# A nanobody against a Sphingomonas polyketide cyclase

The target was a polyketide cyclase from Sphingomonas: MRQLATTIDTRASVGEVWTILSDFAAYRNWHPLVAMHGEAVFNATLTIEPTALRPGPGNPMIPARVVWYVPVELIGWRLGIRRLLWIDETYRVIALADGAQVLHEVQFSGLLARPTQMLIRRRVMLYLERTDQALQDRLPKGEDPVAPASSLHGTSGESWRQVGRKRF

The starting binder was this nanobody: QVQLVESGGGLVQAGGTLKLSCAASGSIDSDKLVAWYRQAPGKQRELVASIFFSDSTYYADSVKGRFTISKDNAENTLYLRMNSLKPEDTAVYYCKAIIRSDDTQEAYWGQGTQVTVSS

This is the structural model for those sequences.
């Protein structure tokens, strides 16, 4: 019903973005909040492991299913209980002239969708923002224009990273 | 099993308005992604606008603020209202739907409708 979504722009190619998004086995190496067990194939069964920062085994394993898979364009998975509550997380990768745009969404459906979204909306937005930052950090960093000489004073002198940032 | 038929294209002067329609025939389940694409001569087909599963919309930067995508579920029809048309908008416009059922995912394209914007 209501959309929870973010966008990011990157100088990385659509293929580079897709490689990261579709390699579920590597999520543990970059995703701050989950590991993924399963293959990125339409209709495949997944297990999502929330990776809390606390040490220890025994994190709950959440069953999910790949419900969207269009190579280099759209990937998404669904968790929840049929008719009662579905939670879908999707990534759409869109080519730009000098990189790619990534649309990252969580959708709720089913009988309990509205009250669940109202209850956890802020946590979902935080999840999207943290995940998007981690994705940006994992992507190949394009060469940014060197910051003006004034920005070299009082800083480490590192080049500025430029990730395209567009509202909507 | 689903056929998409575009209409509403034509010749229009720069600054003009057109409304494209895409009528779907056949049964459509609720889980779908619908979009308008366009392809100018000698160029690759590009995404113009789309509606995701629960009304989230996307617009390419080149059309943002000028084009509006909408749908009418009762009529099973997708629309693209194009305002402030520019010669650069000249292209064949295609409707696309990606439709998922329990165990299938299928993409459908319309045949396209020509939009020509004269200076």
């Amino acid at each position: 019903m209501r959309q929870l979504a973010t966008t990011i722009d990157t100088r990385a190619s659509v293929g580079e973005v897709w490689t990261i998004l579709s390699d579920f086995a590597a999520y543990r190496n970059w995703h701050p909040l989950v590991a993924m067990h399963g293959e990125a194939v339409f209709n495949a069964t997944l297990t999502i492991e929330p990776t809390a920062l606390r040490p220890g085994p025994g994190n709950p394993m959440i069953p999910a299913r790949v419900v969207w898979y269009v190579p280099v364009e759209l990937i998404g998975w669904r968790l929840g209980i049929r008719r009662l509550l579905w939670i879908d997380e999707t990534y759409r990768v869109i080519a730009l002239a000098d990189g790619a745009q990534v649309l990252h969404e969580v959708q709720f459906s089913g009988l309990l969708a509205r009250p669940t979204q109202m209850l956890i909306r802020r946590r979902v937005m935080l999840y999207l923002e943290r995940t998007d930052q981690a994705l940006q950090d994992r992507l190949p960093k394009g060469e940014d224009p060197v910051a003006p000489a004034s920005s070299l004073h009082g800083t480490s002198g590192e080049s500025w990273r430029q990730v395209g940032r567009k509202r909507f | 099993q689903v056929q998409l038929v575009e209409s509403g294209g034509g010749l229009v002067q720069a600054g003009g308005t057109l409304k494209l329609s895409c009528a779907a025939s056949g049964s459509i389940d609720s889980d779908k992604l619908v979009a308008w694409y366009r392809q100018a001569p000698g160029k690759q087909r590009e995404l113009v606008a789309s509606i995701f599963f629960s009304d989230s919309t996307y617009y390419a930067d080149s059309v943002k603020g000028r084009f509006t995508i909408s749908k009418d579920n009762a009529e099973n029809t997708l629309y693209l209202r194009m305002n402030s048309l520019k010669p650069e908008d000249t292209a064949v416009y295609y409707c696309k739907a990606i439709i998922r059922s329990d165990d299938t995912q299928e993409a459908y394209w319309g045949q396209g409708t020509q939009v020509t914007v004269s200076s």

We number each chain sequentially, without an antibody numbering scheme. Every structure and every effect on binding here came from computation, and none from measurement.

The site lay mostly on the target's strands. The nanobody's CDR1 and CDR2 met a face running from Trp68 across Arg92 to Ile94 and Leu103, while CDR3 lay against target Phe42 and the stretch from Val67 to Val70. Each round made one or more replacements in the incumbent, the best design so far, and was ranked against it.

## CDR3 and the face around Trp68

We began with Arg100→Ser in CDR3, which ranked higher and became the incumbent. The arginine had packed against target Phe42, Val67 and Trp68, but sat near the like charge of target Arg78. Serine held no steady contact, and the pose shifted, bringing binder Phe52 onto target Trp68 and Thr90. Relief of charge repulsion plausibly outweighed the lost packing.

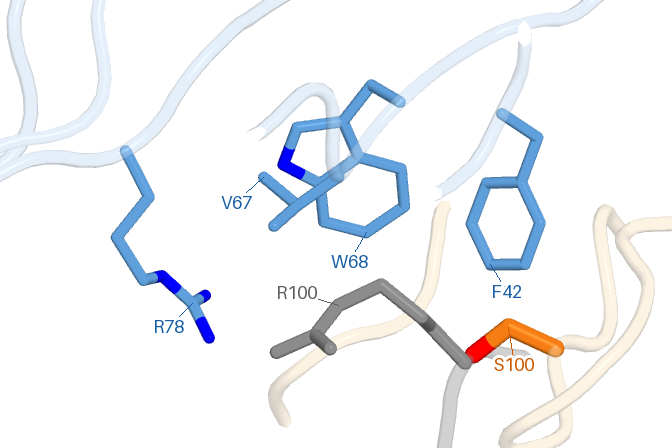
Arg100→Ser beside target Phe42, Val67, Trp68 and Arg78, with the old side chain gray, the new one orange and target residues blue. Each close-up shows one of several predicted models, with close polar atoms joined by dashes; the text counts only contacts that most of the models share.

Round two, Tyr58→His/Ile98→Tyr/Ser101→Gly, ranked lower. In CDR2, histidine kept tyrosine's hydrogen bond to target Gln101 but lost its packing on Ile94 and Leu103. Binder Tyr98 added contacts with target Leu74 and Glu73, while position 101 hardly participated. As the pose shifted, binder Leu33 and Ser50 let go of target Arg92, so the losses may have exceeded the gains.

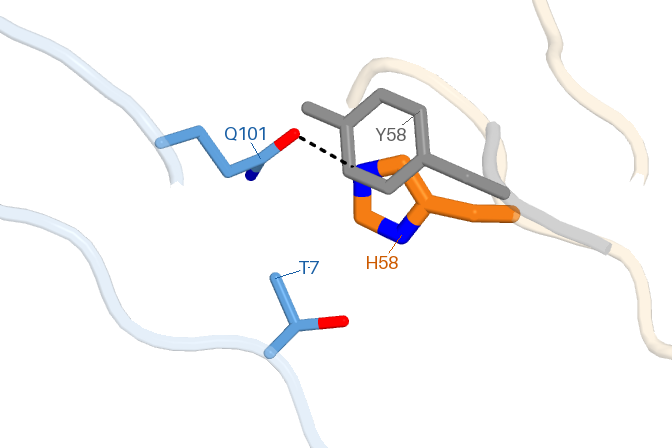
Tyr58→His near target Thr7 and Gln101, with the old binder laid onto the new pose.

## CDR1, CDR2 and the central strands

Asp31→Asn/Ser50→Met/Phe52→Tyr came next and ranked far lower, with no reliable pose. In the incumbent, Asp31 in CDR1 had grazed target Trp68, Ser50 had hydrogen-bonded to target Arg92, and Phe52 had rested on target Trp68 and Thr90. Methionine lacks serine's hydroxyl, a possible cost, but we could not separate the three changes.

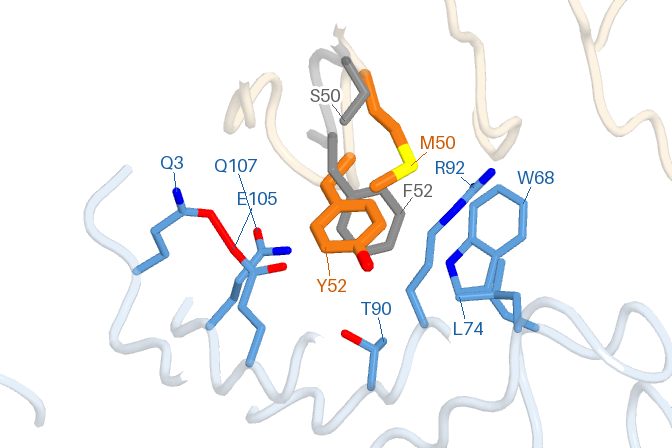
Phe52→Tyr and Ser50→Met among target residues including Trp68, Thr90 and Arg92.

In round four, Asp31→Lys/Ser56→Leu/Thr104→Ile ranked far lower. The lysine reached target Asp88 and Gln107, but put a positive charge near Arg78. Leucine touched target Ala5 and gave up serine's hydrogen bonds to target Glu105 and Gln107. Binder Ile104 found target Arg161, while the shifted pose took binder Phe52 off Trp68. Repulsion and lost polar contacts were both plausible costs.

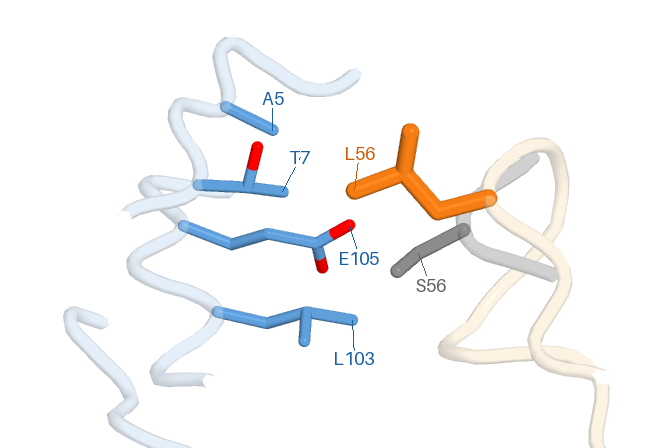
Ser56→Leu near target Ala5, Thr7, Leu103 and Glu105, with the old binder laid onto the new pose.

Phe52→Trp/Ser54→Thr/Tyr58→Phe, all in CDR2, ranked higher, and all three were carried forward. Tryptophan kept the packing on target Trp68 and Thr90, extended it to Glu105 and Gln107, and hydrogen-bonded to that glutamate. Its large ring with a polar NH seemed suited to this mixed surface. Threonine bonded to target Gln107, where serine had held nothing steadily. Phenylalanine lost target Gln101 but stayed on Ile94 and Leu103. Binder Asp31 also regained the salt bridge to target Arg78 seen in the starting design. The credit belonged to the set.

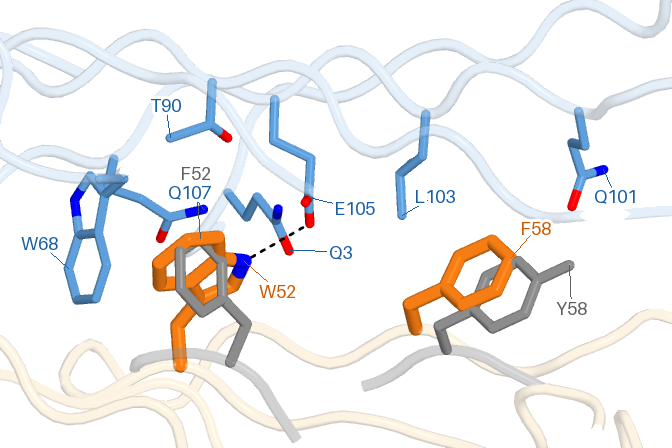
Phe52→Trp and Tyr58→Phe with target residues including Trp68, Thr90, Leu103, Glu105 and Gln107.

With Asp31→Trp/Phe58→Gly/Thr104→Ser, the design ranked lower. Tryptophan made no lasting contact in place of the salt bridge to target Arg78, and glycine left no side chain to cover target Ile94 and Leu103. Binder position 104 still just brushed target Phe42. The pose moved, and the first two changes seemed the likelier causes.

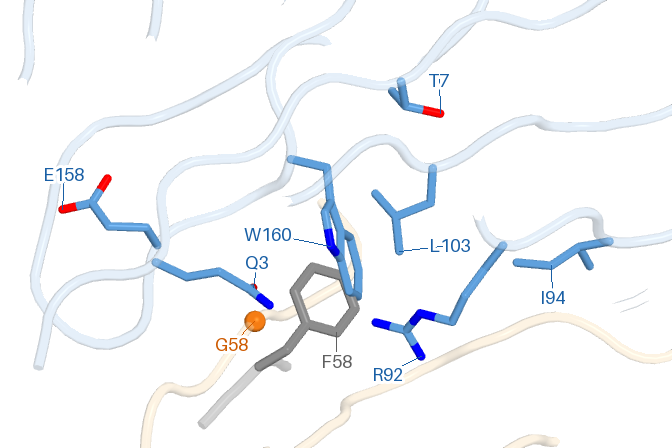
Phe58→Gly near target residues including Arg92, Ile94, Leu103 and Trp160.

## The loops on either side of Trp68

Round seven tried Phe53→Met/Ser56→Leu/Gln105→Ala, and it ranked far lower. No dependable pose emerged, so we knew only what had been replaced. Binder Phe53 had packed on target Trp68, and Ser56 had lightly touched target Gln3 and Gln107. Binder Gln105 had lain against target Phe42, Trp68 and Tyr69 and bonded to the Tyr69 backbone. Alanine was probably too short for that aromatic patch, though it was not tested alone.

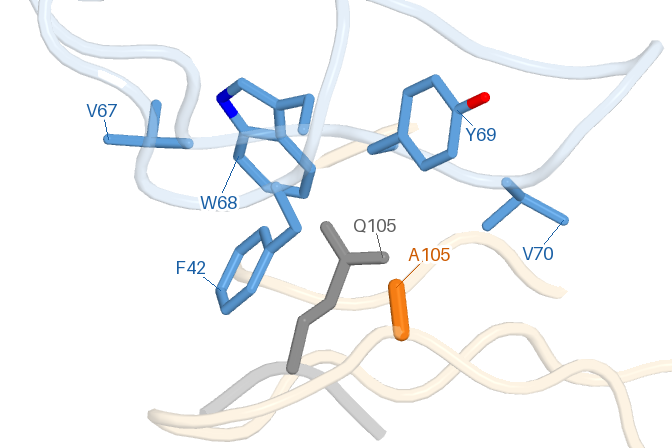
Gln105→Ala beside target Phe42, Val67, Trp68, Tyr69 and Val70.

The combination Asp31→Pro/Asp55→Thr/Ser101→Gly ranked far lower, again without a trustworthy pose. Binder Asp55 and Ser101 had only skimmed target Arg2 and Phe42, respectively. Proline removed the charge that paired with target Arg78, and both proline and glycine can alter a loop's shape, so several explanations remained open.

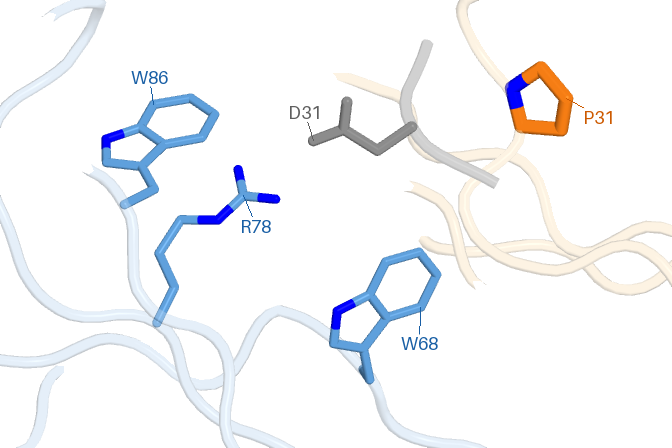
Asp31→Pro near target Trp68, Arg78 and Trp86, with the variant laid onto the earlier design's pose.

Gln105→Leu, alone in CDR3, ranked higher and gave us a new incumbent. Leucine gave up the hydrogen bond to target Tyr69, kept the packing on Phe42, Trp68 and Tyr69, and added Trp160. Its backbone paired with target Gln162, while the backbone of binder Asp103 paired with target Gly164 and binder Glu106 met target Arg161. A nonpolar side chain apparently suited this aromatic cluster and helped the target's C-terminal segment settle alongside CDR3.

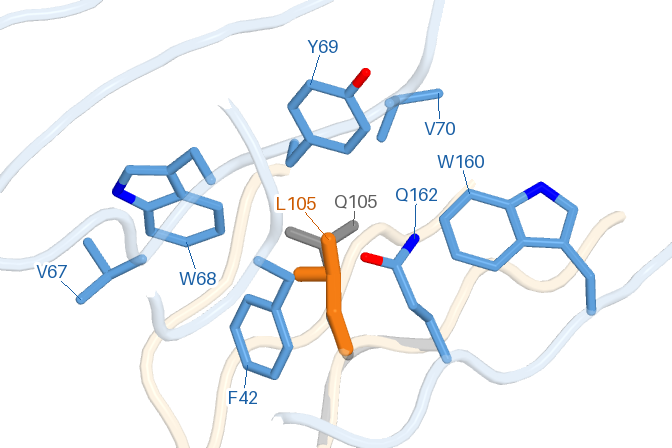
Gln105→Leu with target residues including Phe42, Trp68, Tyr69, Trp160 and Gln162, with the old binder laid onto the new pose.

In round ten, Lys32→Tyr ranked about level with the incumbent, which stayed. Both side chains at this CDR1 position merely grazed target Trp68, so the new ring apparently had little to engage.

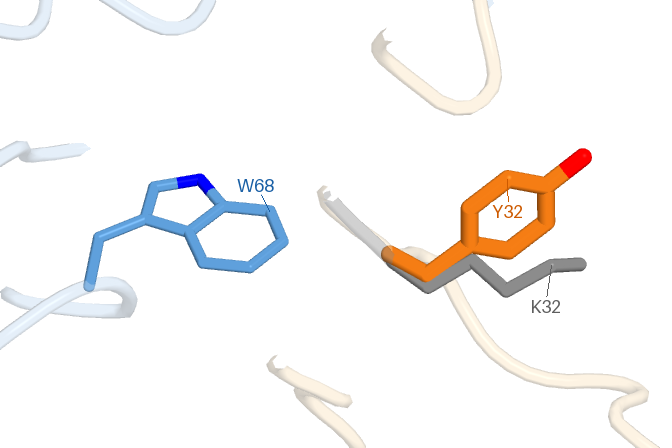
Lys32→Tyr next to target Trp68.

Phe53→His/Ser100→Leu/Asp103→Leu left the ranking essentially unchanged and was not kept. Histidine loosened the contact with target Trp68 and lost Ser109. Leucine at binder position 100 traded serine's hydrogen bond to the target Val67 backbone for packing on Phe42 and Val67, while staying on Trp68. It thus touched what arginine once had, without the charge. Binder position 103 still bonded to target Gly164, through backbone atoms that leucine also supplies. Gains and losses may have cancelled.

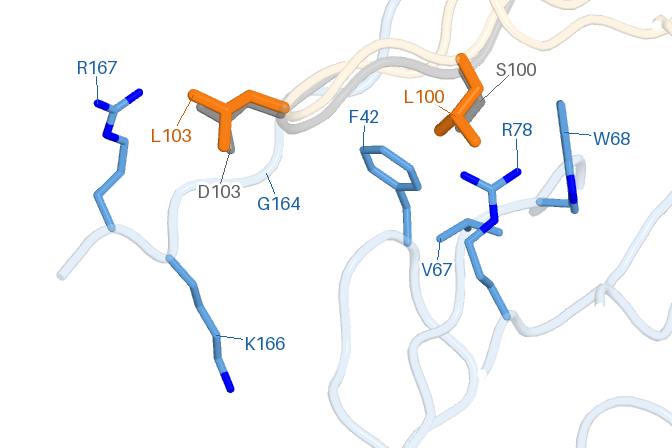
Asp103→Leu and Ser100→Leu near target residues including Phe42, Val67, Trp68 and Gly164.

For Phe53→Trp, the rank was also much the same, and phenylalanine stayed. The larger ring kept target Trp68 and Ser109 and reached Asp88, but that extra contact brought no clear predicted benefit.

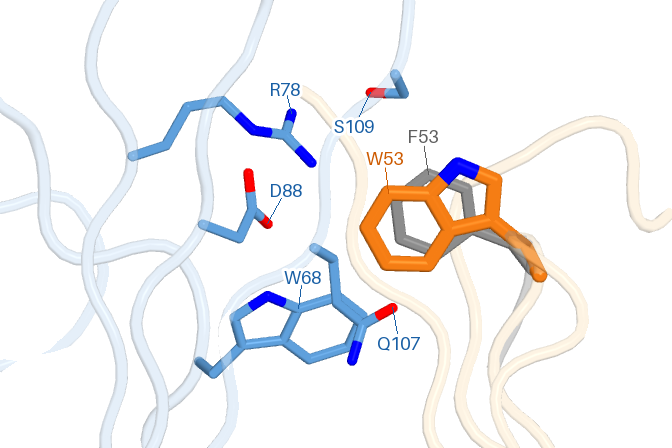
Phe53→Trp among target Trp68, Arg78, Asp88, Gln107 and Ser109.

## The target's C-terminal segment and the flanking loops

Round thirteen, Ser101→Leu/Thr104→Asp/Glu106→Met, ranked lower. Binder positions 101 and 104 still barely reached target Phe42, and the aspartate lost threonine's light contacts with target Arg161 through Val163. Methionine gave up the salt bridge to Arg161. Farther away, binder Tyr37, Trp52 and Phe58 lost target Glu73, Leu74 and Ile94, respectively. The cost could not be assigned to one replacement.

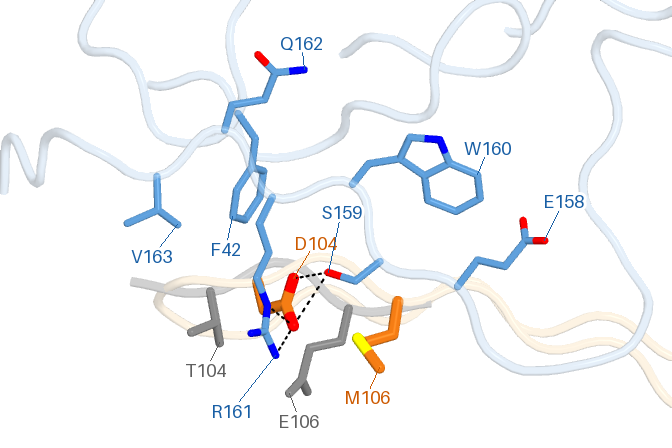
Thr104→Asp and Glu106→Met beside target Phe42 and the stretch from Glu158 to Val163.

Trp52→Ser/Thr54→Met/Leu105→Gln ranked far lower. Serine barely reached target Glu105 and Gln107, abandoning tryptophan's broad packing and its hydrogen bond. Methionine touched target Gln107 without threonine's bond. Glutamine recovered its bond to the target Tyr69 backbone, but lost Trp68, Trp160 and the pairing with Gln162. The pose shifted, consistent with weakening the anchors in CDR2 and CDR3 together.

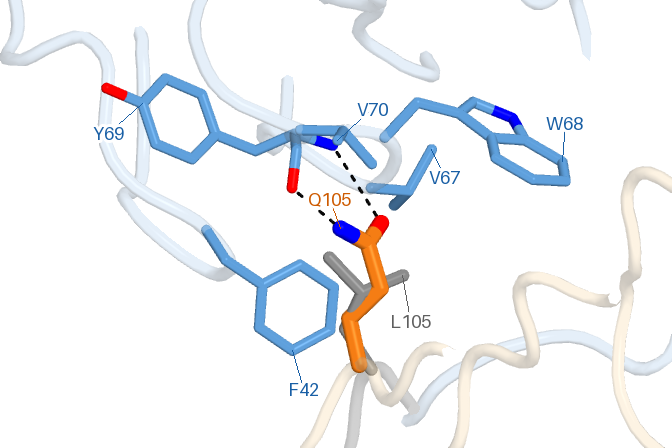
Leu105→Gln beside target Phe42 and Val67 through Val70, with the old binder laid onto the new pose.

When we came to Ser30→Gly in CDR1, the design ranked about the same, and the incumbent remained. Neither residue had a steady contact with the target, which fitted the outcome.

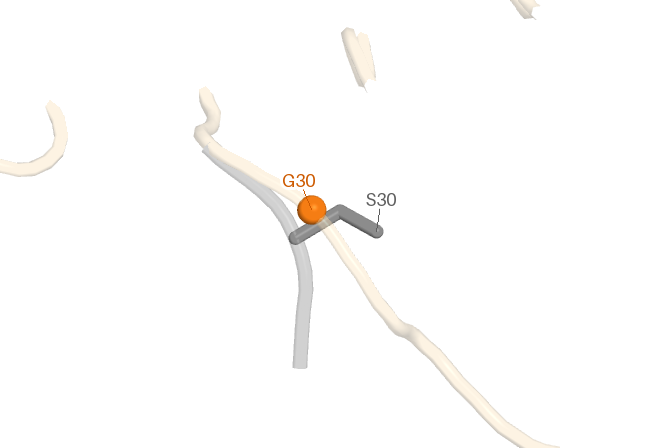
Ser30→Gly, with no target residue close enough to be drawn.

Glu106→Asn likewise ranked on a par with the incumbent and was not adopted. The salt bridge to target Arg161 vanished, as did CDR3's backbone bonds to target Trp160, Gln162 and Gly164, while binder Asp102 gained one to target Asn43. The contacts did not explain the tie. It cautioned us against treating those bonds as essential, or blaming round thirteen on the salt bridge alone.

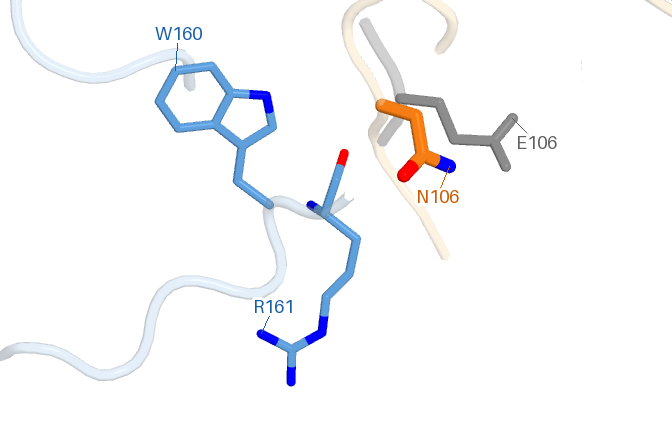
Glu106→Asn near target Trp160 and Arg161.

## Contacts with Arg78 and Gln3

Asp31→Tyr/Ser56→Leu/Thr104→Met ranked far lower and yielded no credible pose. It removed the binder side chains that had formed the salt bridge to target Arg78 and a hydrogen bond to target Gln3. Binder Thr104 had only brushed target Phe42 and Arg161 through Val163. Either polar loss might have mattered.

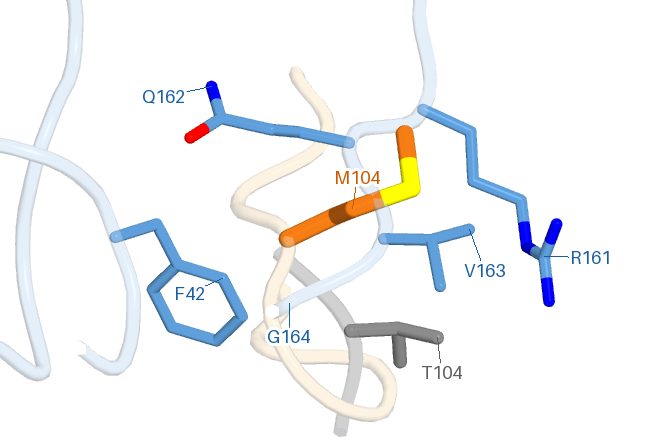
Thr104→Met near target Phe42 and Arg161 through Gly164, with the variant laid onto the earlier design's pose.

On its own, Ser56→Glu ranked far lower. The glutamate lost serine's hydrogen bond to target Gln3 and found no steady partner. The pose shifted, and CDR3 lost contacts with target Arg161, Gln162 and Gly164. Since every design with leucine here had also fallen far, we inferred that this position favored a small polar side chain.

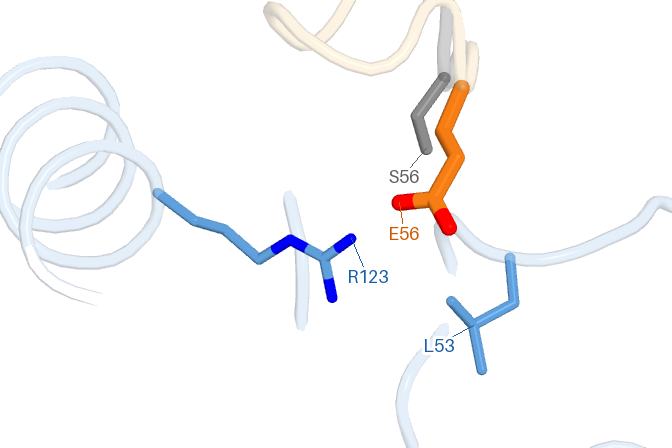
Ser56→Glu, drawn with target Leu53 and Arg123, with the old binder laid onto the new pose.

## What this target asked of a binder

The best design was the incumbent from round nine, carrying Arg100→Ser/Phe52→Trp/Ser54→Thr/Tyr58→Phe/Gln105→Leu. It ranked far higher than the start, with a confidently predicted interface.

Its sequence was: QVQLVESGGGLVQAGGTLKLSCAASGSIDSDKLVAWYRQAPGKQRELVASIWFTDSTFYADSVKGRFTISKDNAENTLYLRMNSLKPEDTAVYYCKAIISSDDTLEAYWGQGTQVTVSS

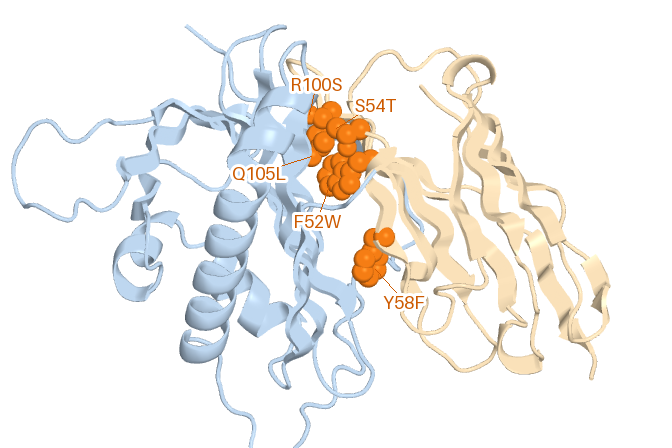
The whole final complex, with the target pale blue, the binder pale orange and the side chains that differ from the start as orange spheres.

The predictions favored packing around target Trp68 from both CDR2 and CDR3. Binder position 105 did best with leucine, a nonpolar side chain long enough to reach target Phe42, Tyr69 and Trp160. Position 100 did well uncharged, as serine, with leucine apparently tolerated. In CDR2, the favored set was tryptophan at 52 across the central strands, threonine at 54 bonding to target Gln107, and phenylalanine at 58 over target Ile94 and Leu103, although these were never tested singly.

Polar contacts framed that packing. The predictions favored a small serine at binder position 56, near target Gln3, and an aspartate at 31, opposite target Arg78. Every design that replaced Asp31 ranked lower, though always with other changes. Binder Ser50 with target Arg92, and binder Tyr37 and Lys96 with target Glu73, also contributed contacts. Binder positions 30, 32, 53 and 106 each tolerated a single replacement without improving.

The things to avoid, by these predictions, were positive charge near target Arg78, a larger side chain at binder position 56, and stripping the bulk from binder positions 52, 58 or 105.